# Working a nanobody against a mixed helix-and-loop site on hydroxypyruvate isomerase

The target is hydroxypyruvate isomerase from Puniceispirillum; the sequence below may be only one domain of it. The site is a chemical patchwork. One helix offers small or greasy side chains (Ala27, Val28, Ala31, Ile38) interrupted by polar and charged ones (Lys30, Gln34, Thr35, Glu42). Beside it lie a loop with Ile69, His70, Pro71 and Arg72, and strand residues such as Gly67, Ala68 and Gly91, which offer little side chain to grip. A binder has to cover the greasy parts without stranding the charges.

Nothing here was tested at the bench: the structures are computed, and every effect on binding is a model's prediction.

Target: MKAVYIFMASLWLVIMPHHVSASNLDAVTKAQLQTTMITFLEEAADEAGAFGVIERDTGVRVAVFPGAIHPRIIPYGTDYFLCIEMFDAAGKKYEADFLVRNGTNGWMVVDVMMNQRDLLRKAIANSGS

Starting nanobody: QVQLQESGGGLVQAGGSLRLSCAASGSVYDITLMGWYRQAPGKQREFVAISAVEKTLYAGSVKGRFTISRDNAKNTVYLQMNSLEPEDTAVYYCNVGVGDDMYWGQGTQVTVSA

Backbone model:
């Protein structure tokens, strides 16, 4: 089979070509951050595996499912952003950005930004890297 | 450069089992994310299972029937698919994060006949 799929890295991170360095985290820390986000998704998911989102334009709750998890992790001060695509049943894409912090009891998700890539870009630009 | 080699697809009767494999080769190290996705004709690609080093996440439709596992020494991710249903018919893709980059396999067809 020769169905070759082209590199799709940084689809979620196209918004950051400038001074934001790629993650320089060691593999253990990277795994801890990714495990934290996945644990959050598992705990928030319903029986169908869906995560709920409130649509900004309508106020309607929409069930979304995980898509690709992007392996790049973006520093934000002492916190980290982890990014994932999500999709509703009709295939509409939602962009989810998770802010993960090393709190008192270990790594935890402290903010979830759904379809707020303008805000993400502003946050990263203001923090430097 | 990273290459992914998927195998294990095929035709199986409902109720049967298949085991998919996806081996990563080339410049591979520090693999933390591995996963399986599927796409049926005319439908969107959907996640099936995602494995981080210490945690897995399954789509609700496959929980209890499918098991993702990994062999880090071989840089290989597996999907054991039991109790297969016709609705599981799809092209299955593996996905691997290496460093900051995401790589996709070519896809392997799974067809479940009634």
């Amino acid at each position: 089979m020769k169905a070759v799929y082209i590199f799709m890295a940084s689809l979620w991170l196209v918004i950051m070509p400038h001074h934001v360095s790629a993650s320089n985290l060691d593999a253990v820390t990277k795994a801890q951050l990714q495990t934290t986000m996945i644990t959050f998704l598992e705990e928030a998911a319903d029986e169908a595996g869906a995560f709920g989102v409130i649509e900004r334009d309508t106020g309607v709750r929409v069930a979304v499912f995980p898509g690709a998890i992007h392996p790049r992790i973006i520093p934000y001060g002492t916190d980290y952003f982890l990014c994932i695509e999500m999709f509703d049943a009709a295939g509409k894409k939602y962009e989810a950005d998770f802010l993960v912090r090393n709190g008192t009891n270990g790594w935890m998700v402290v903010d979830v930004m759904m379809n707020q890539r303008d805000l993400l870009r502003k946050a990263i630009a203001n923090s430097g890297s | 450069q990273v290459q992914l080699q998927e195998s294990g697809g095929g035709l199986v009767q409902a109720g049967g089992s298949l085991r998919l494999s996806c081996a990563a080769s080339g410049s591979v190290y520090d693999i933390t994310l591995m996963g399986w996705y599927r796409q049926a004709p005319g439908k969107q690609r959907e996640f099936v299972a995602i494995s981080a080093v210490e945690k897995t996440l399954y789509a609700g439709s496959v929980k209890g029937r499918f098991t993702i596992s990994r062999d880090n020494a071989k840089n290989t991710v597996y999907l054991q698919m039991n109790s297969l249903e016709p609705e599981d018919t799809a092209v299955y893709y593996c996905n691997v994060g290496v460093g900051d980059d995401m790589y996709w396999g070519q896809g392997t067809q799974v067809t479940v006949s009634a």

Numbering runs sequentially along each chain, so it won't match standard antibody schemes. In the starting model, the binder's CDR1 and CDR2 lay mostly along the helix, while CDR3 reached Lys30 and the loop. The starting nanobody was the first reference.

## 1. L57V

Leu57 sits in the binder's CDR2, where it packed against target residues Leu41 and Glu42. This mutation trimmed it to valine.

Variant L57V -> predicted affinity loss. The reference was unchanged.

Val57 touched Ile38 and Glu42 but no longer Leu41. Elsewhere, the binder's Asp100 lost its salt bridge with Lys30, and Met102 swapped contacts with Ala68 and His70 for one with Ile69. Valine is smaller than leucine, so a less well-filled greasy contact is a likely part of the reason.

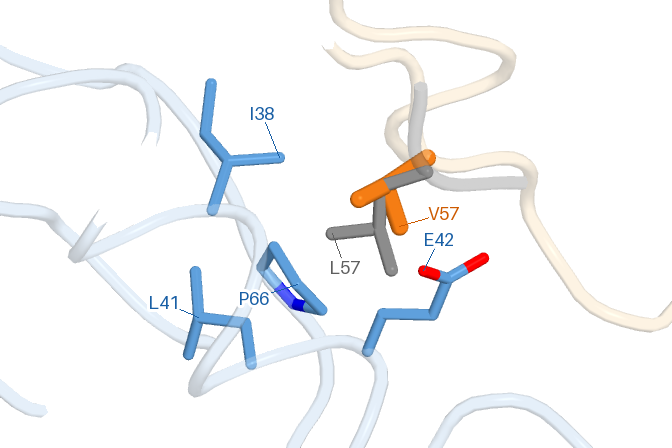
Close-up of L57V, with the old side chain in gray, the new one in orange and target residues Ile38, Leu41, Glu42 and Pro66 in blue. In every panel, a dashed line is a polar contact in that particular model; a bond that most other predictions lack is treated as absent in the text.

## 2. T56V

Next door in CDR2, Thr56 only grazed the target's Ile38 and Glu42. The mutation replaced its hydroxyl with a methyl group.

As a variant of the reference, T56V was predicted to be a roughly equally effective binder of the target. It was not carried forward.

Val56 made the same glancing contacts. The two side chains are similar in size, and at the margin of the interface the change in polarity probably counted for little.

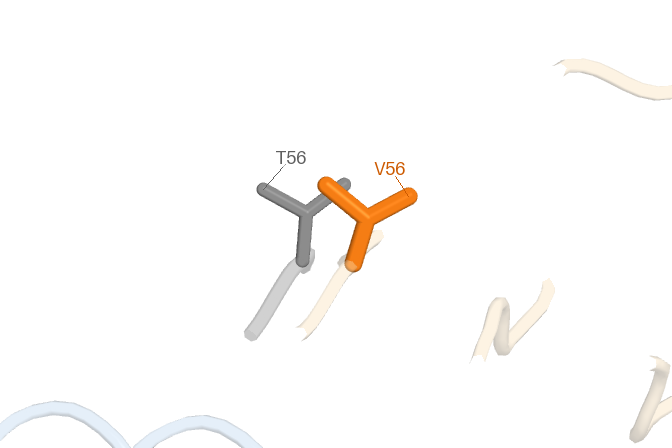
Close-up of T56V; no target residue is close enough to be drawn.

## 3. E54S

Glu54, also in CDR2, made slight contact with the target's Thr35. Serine is shorter and carries no charge.

Curator note — with E54S in place, the binder plausibly binds the target about as well as before, according to the model. The reference stayed put.

Ser54 still brushed Thr35 and nothing more. The glutamate had no charged partner on the target, which may be why losing its charge cost so little.

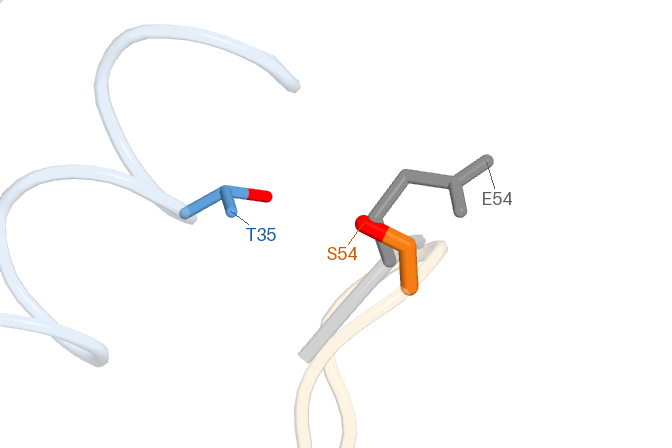
Close-up of E54S, with target residue Thr35 drawn.

## 4. N95Y

Asn95 is in CDR3, and in the reference it had no steady contact with the target. The mutation put a large aromatic residue with a hydroxyl in its place.

Variant N95Y -> predicted affinity gain. This mutant became the new reference, so Tyr95 was carried forward.

The Tyr95 side chain hydrogen-bonded to the backbone of the target's Ile69. The binder's Asp30 also picked up a salt bridge with Lys30, while Met102 lost its contact with Ala68. The likely reason is that a residue doing nothing at the interface was replaced by one that can offer both aromatic surface and a hydrogen bond.

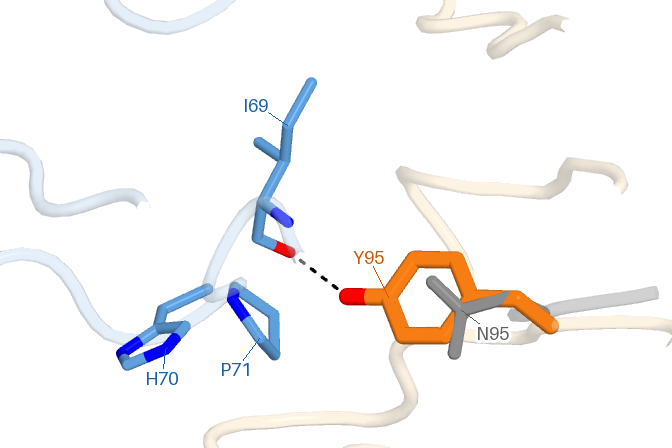
Close-up of N95Y, with target residues Ile69, His70 and Pro71 drawn.

## 5. L57V

The first mutation came round again, now with Tyr95 present. Leu57 still packed on the target's Leu41 and Glu42.

As a variant of the reference, L57V was predicted to be a far weaker binder of the target. Leu57 remained in the reference.

Val57 again met Ile38 and Glu42 and missed Leu41. The binder's Ile50 gained contact with Ile38, and its Lys63 formed a salt bridge with Glu42, but Lys55 came off Ile38. The smaller side chain is again the plausible culprit, and the new salt bridge evidently didn't compensate in the model.

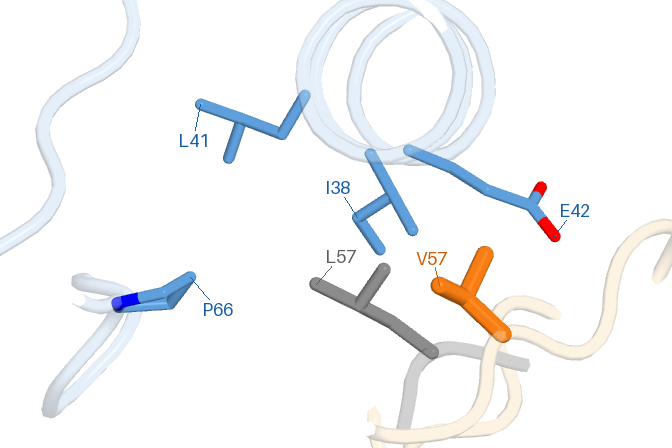
Close-up of L57V in the Tyr95 background, with target residues Ile38, Leu41, Glu42 and Pro66 drawn.

## 6. D30N and L57V

This mutant paired the CDR2 change with one in CDR1. Asp30 held a salt bridge with the target's Lys30, which asparagine, being neutral, cannot form. Leu57 had its usual contacts with Leu41 and Glu42.

Curator note — with D30N and L57V in place, the binder plausibly binds the target much worse, by the model's reckoning. Neither mutation was carried forward.

The whole binder shifted on the target. Asn30 just reached Ala27, and Val57 packed on Ile38 and Glu42. Thr32 lost its hydrogen bond to Gln34, Leu33 its contact with Pro71, and Ile50 its contact with Ile69. L57V had already done badly alone on this reference, but this mutant can't show what D30N added.

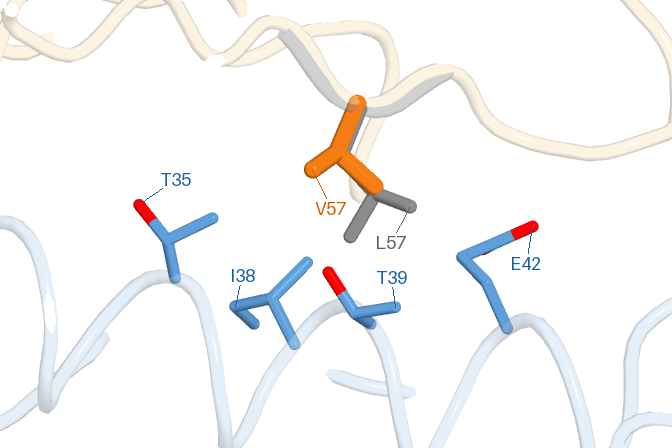
Close-up of L57V from the double mutant, with the old binder laid onto the new pose and target residues Thr35, Ile38, Thr39 and Glu42 drawn.

## 7. D30N

Here the CDR1 mutation stood alone, again replacing the aspartate that was salt-bridged to the target's Lys30.

Variant D30N -> predicted affinity parity, near enough. Asp30 stayed in the reference.

Asn30 packed on Ala27 instead. The lost charge pairing may have been worth little overall, since charged groups also pay a price for giving up water. The result also makes L57V the likelier source of the double mutant's trouble.

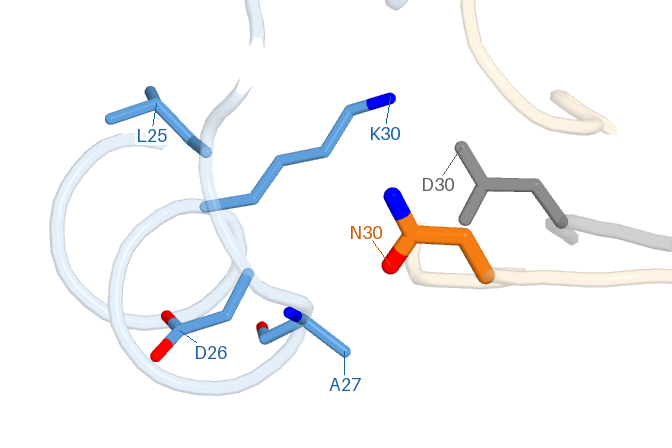
Close-up of D30N, with target residues Leu25, Asp26, Ala27 and Lys30 drawn.

## 8. I31V and V98Q

Ile31 in CDR1 and Val98 in CDR3 both lacked steady contact with the target. One mutation shaved a little bulk; the other swapped a greasy side chain for a polar one.

As a variant of the reference, the I31V and V98Q double mutant was predicted to be a stronger binder of the target. Both mutations were carried forward into a new reference.

The contacts don't explain it. Val31 still touched nothing, Gln98 only skimmed Pro71, and Gly99 lost its backbone hydrogen bond to Lys30. The credit has to be shared, because neither mutation was tried alone.

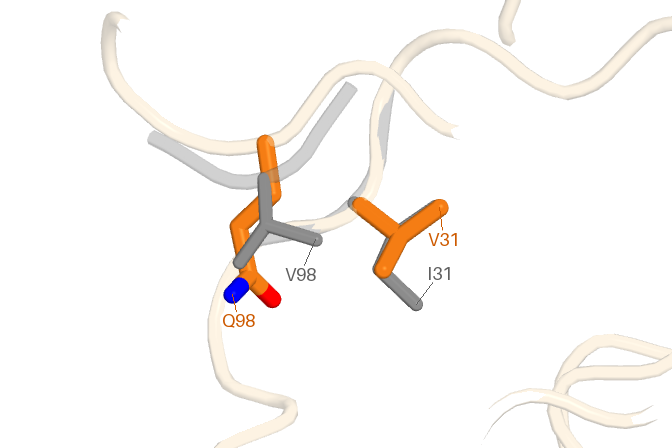
Close-up of V98Q and I31V; no target residue is close enough to be drawn.

## 9. T32F, A52N, G97S and M102I

Four mutations arrived together. In CDR1, Thr32 packed on the target's Lys30 and hydrogen-bonded to Gln34. In CDR2, Ala52 lightly touched Gln34 and Ile38. In CDR3, Gly97 skirted Pro71, and Met102 packed on His70 and Pro71.

Curator note — with T32F, A52N, G97S and M102I in place, the binder plausibly binds the target much worse, again as a prediction. None was carried forward.

Phe32 spread over Lys30, Ala31 and Gln34 but gave up the hydrogen bond. Asn52 gained one to Thr35, and Gln44 gained one to the backbone of Gly91. Ser97 just met His70, and Ile102 kept His70 but lost Pro71. Asp30 lost its salt bridge with Lys30, Leu33 left Pro71, and Val53 left Ala31. With four changes at once, the blame can't be divided.

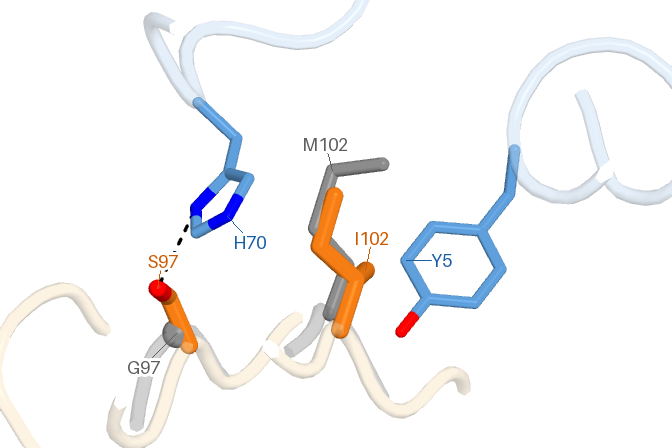
Close-up of M102I and G97S, with the old binder laid onto the new pose and target residues Tyr5 and His70 drawn.

## 10. L57V

The same CDR2 trim was now made on the reference carrying Tyr95, Val31 and Gln98. Leu57 was still on the target's Leu41 and Glu42.

Variant L57V -> large predicted affinity loss. The reference kept its leucine.

Val57 moved to Ile38 and Glu42 as before. Lys55 lost both its contact with Ile38 and its salt bridge with Glu42, and Leu33 lost Ile69. Lys63 took up a salt bridge with Glu42, and Trp104 gained Ala68. Less greasy surface at position 57 remains a reasonable explanation in this setting.

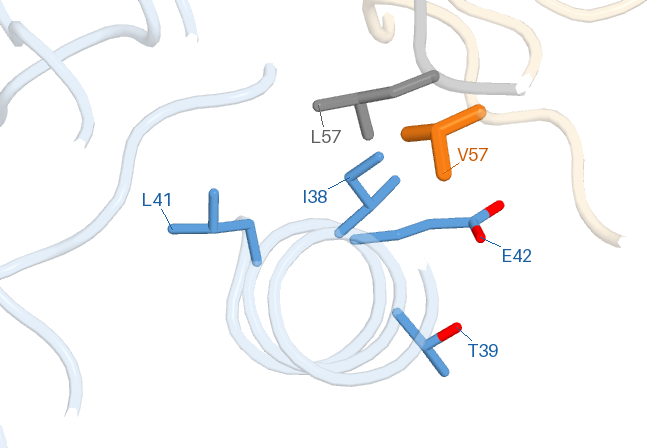
Close-up of L57V in the Tyr95, Val31 and Gln98 background, with target residues Ile38, Thr39, Leu41 and Glu42 drawn.

## 11. D30N

Asp30 was again salt-bridged to the target's Lys30, and again became a neutral asparagine.

As a variant of the reference, D30N was predicted to be about as effective a binder of the target. The aspartate stayed.

Asn30 packed on Ala27, as in the earlier background. Gly99 regained a backbone hydrogen bond to Lys30, while Leu33 lost Ile69 and Gln44 lost Gly91. The salt bridge again looks dispensable, perhaps because its gain is offset by lost hydration.

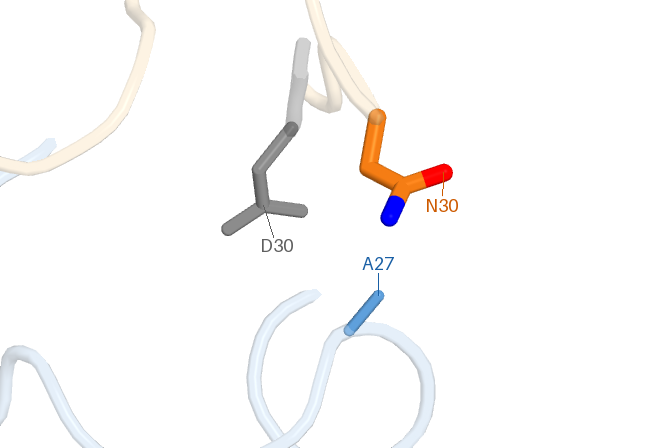
Close-up of D30N, with the old binder laid onto the new pose and target residue Ala27 drawn.

## 12. E54S and Y95A

E54S reappeared, this time with a CDR3 change. Glu54 grazed the target's Thr35; the Tyr95 side chain hydrogen-bonded to the backbone of Ile69. Alanine has neither the ring nor the hydroxyl.

Curator note — with E54S and Y95A in place, the binder plausibly binds the target much worse, as modelled. Both were dropped.

Ala95 had no steady contact, while Ser54 still brushed Thr35. Asp30 traded its salt bridge with Lys30 for packing on Ala27, and Tyr37 left Ala68. Losing the tyrosine is the likelier cause, since E54S alone had been neutral, though in an earlier background.

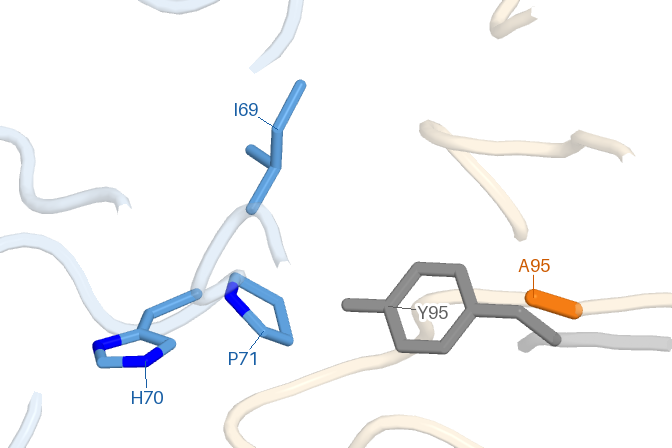
Close-up of Y95A, with target residues Ile69, His70 and Pro71 drawn.

## 13. L57T

Leu57, packed on the target's Leu41 and Glu42, became threonine, which is both smaller and partly polar.

Variant L57T -> large predicted affinity loss. Leu57 stayed.

Thr57 sat against Ile38 and Glu42. Ile50 gained Ile38, Trp104 gained Ala68, and Lys63 formed a salt bridge with Glu42, but Lys55 lost Ile38. Reduced greasy surface is the plausible reason.

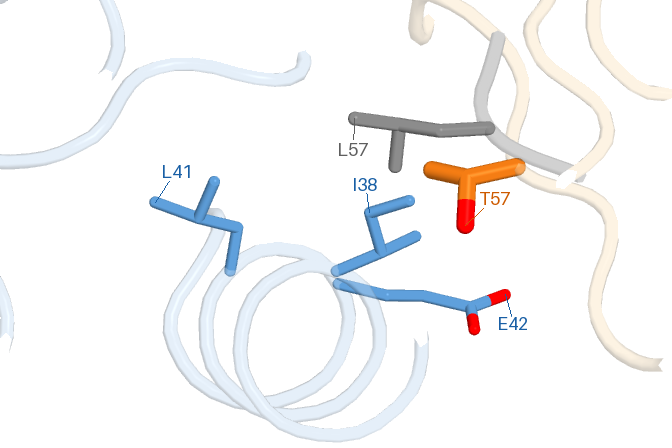
Close-up of L57T, with target residues Ile38, Leu41 and Glu42 drawn.

## 14. Y29D

Tyr29 in CDR1 had no steady contact with the target. The mutation exchanged an aromatic ring for a negative charge.

As a variant of the reference, Y29D was predicted to be a roughly equal binder of the target. It was not carried forward.

Asp29 made no steady contact either, which fits a position that sits outside the working interface.

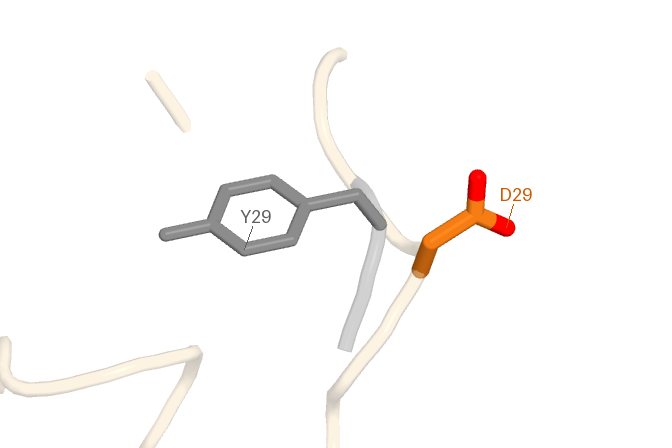
Close-up of Y29D; no target residue is close enough to be drawn.

## 15. L33H and D100E

Leu33 in CDR1 packed on the target's Gln34, Ile69 and Pro71, and Asp100 in CDR3 packed on Arg72. Histidine is more polar than leucine; glutamate keeps aspartate's charge on a longer side chain.

Curator note — with L33H and D100E in place, the binder plausibly binds the target much worse, in the model's view. The reference was unchanged.

The model could not settle on a trustworthy placement for this mutant, so its new contacts can't be read. Putting a polar residue where leucine met Ile69 and Pro71 may have hurt, but D100E can't be cleared.

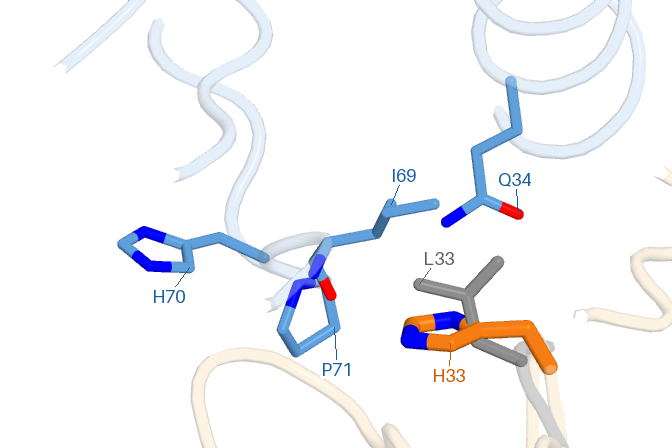
Close-up of L33H, with the variant laid onto the earlier design's pose and target residues Gln34, Ile69, His70 and Pro71 drawn.

## 16. E54D, K55S, L57V and G97A

Three of these four mutations fell in CDR2. Glu54 grazed the target's Thr35, Lys55 packed on Thr35 and Ile38 and salt-bridged Glu42, and Leu57 packed on Leu41 and Glu42. In CDR3, Gly97 skimmed Pro71.

Variant E54D, K55S, L57V, G97A -> predicted affinity gain. All four were carried forward into a new reference.

The binder shifted on the target. Asp54 just reached Gln32, Ser55 grazed Thr35, Val57 packed on Ile38 and Glu42, and Ala97 packed on Pro71. Thr32 gained Ala27 and Ala31, and Gln44 gained Phe87. The salt bridges from Lys55 and Asp30 were gone, as were Leu33's contact with Pro71 and Val53's with Ala31. So valine at 57 isn't bad in every setting; its neighbors matter. Which of the four helped remains unknown.

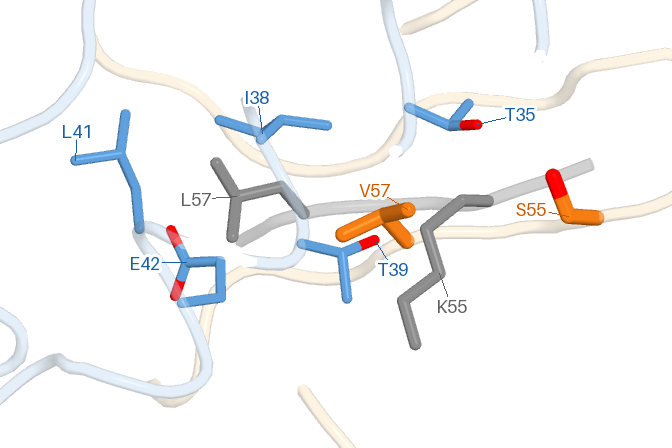
Close-up of L57V and K55S, with target residues Thr35, Ile38, Thr39, Leu41 and Glu42 drawn.

## 17. V57S

Val57 now packed on the target's Ile38 and Glu42. Serine is smaller and polar.

As a variant of the reference, V57S was predicted to be a weaker binder of the target. Val57 stayed.

Ser57 merely grazed the same two residues. Phe47 lost Glu42, Val53 lost Val28, and Gly60 lost its backbone hydrogen bond to Glu42, although Lys63 gained a salt bridge there. A small polar side chain beside Ile38 probably gives up useful greasy contact.

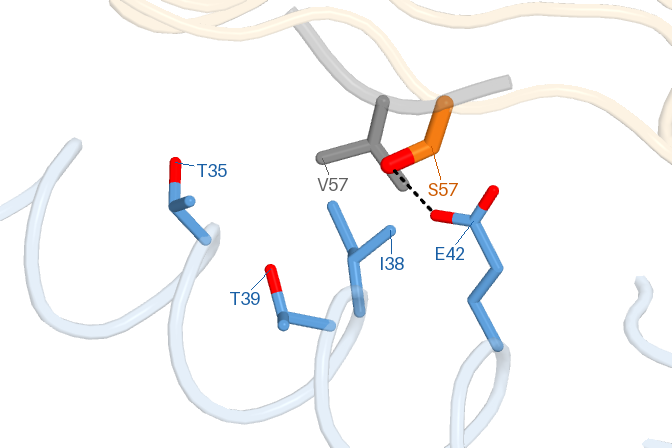
Close-up of V57S, with target residues Thr35, Ile38, Thr39 and Glu42 drawn.

## The final design

The best design overall was mutant 16, predicted to bind far better than the starting nanobody. It carries N95Y, I31V, V98Q, E54D, K55S, L57V and G97A.

Final nanobody: QVQLQESGGGLVQAGGSLRLSCAASGSVYDVTLMGWYRQAPGKQREFVAISAVDSTVYAGSVKGRFTISRDNAKNTVYLQMNSLEPEDTAVYYCYVAQGDDMYWGQGTQVTVSA

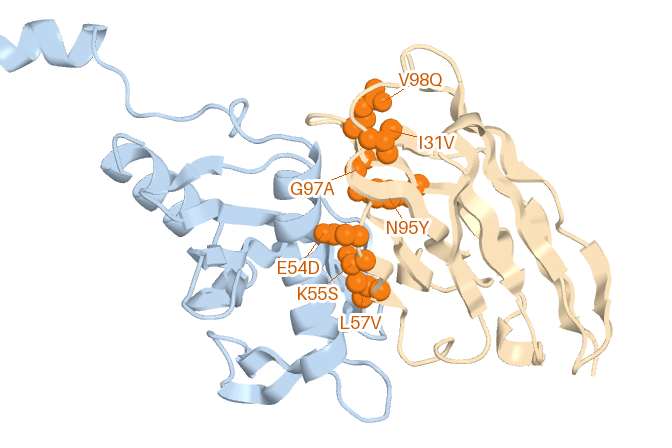
The whole final complex, with the target in pale blue, the binder in pale orange and the side chains that differ from the start as orange spheres.

## What this target wants from a binder

The predictions favor a tyrosine at binder position 95, where its side chain can hydrogen-bond to the backbone of Ile69. Gaining it helped, and the mutant that lost it fared much worse, though E54S came along in that case.

Position 57 wants a greasy side chain against the helix near Ile38 and Glu42. Leucine was favored while Lys55 was present; valine worked alongside Asp54, Ser55 and Ala97. Threonine and serine were each predicted to be worse in the backgrounds where they were tried.

Around these, the final model relies on Thr32 against Ala27, Lys30 and Ala31, with a hydrogen bond to Gln34; on Leu33 against Ala31, Gln34 and Ile69; and on Met102 against Ala68, His70 and Pro71. Changes at these three were tried only in losing combinations, so caution there is sensible but not proven. Small Ala97 against Pro71 belongs to the best design, but its own share is unknown.

Salt bridges deserve less faith than they usually get. Neutralizing Asp30 made little difference twice, the best design has no Lys55 to pair with Glu42, and a new Lys63 to Glu42 bridge turned up in several weaker mutants. Positions 29 and 56 tolerated the single changes tried, so they look like places to adjust other properties. The predictions favor greasy contact along the helix and a well-placed tyrosine over collecting charges, and they advise against polar replacements at position 57.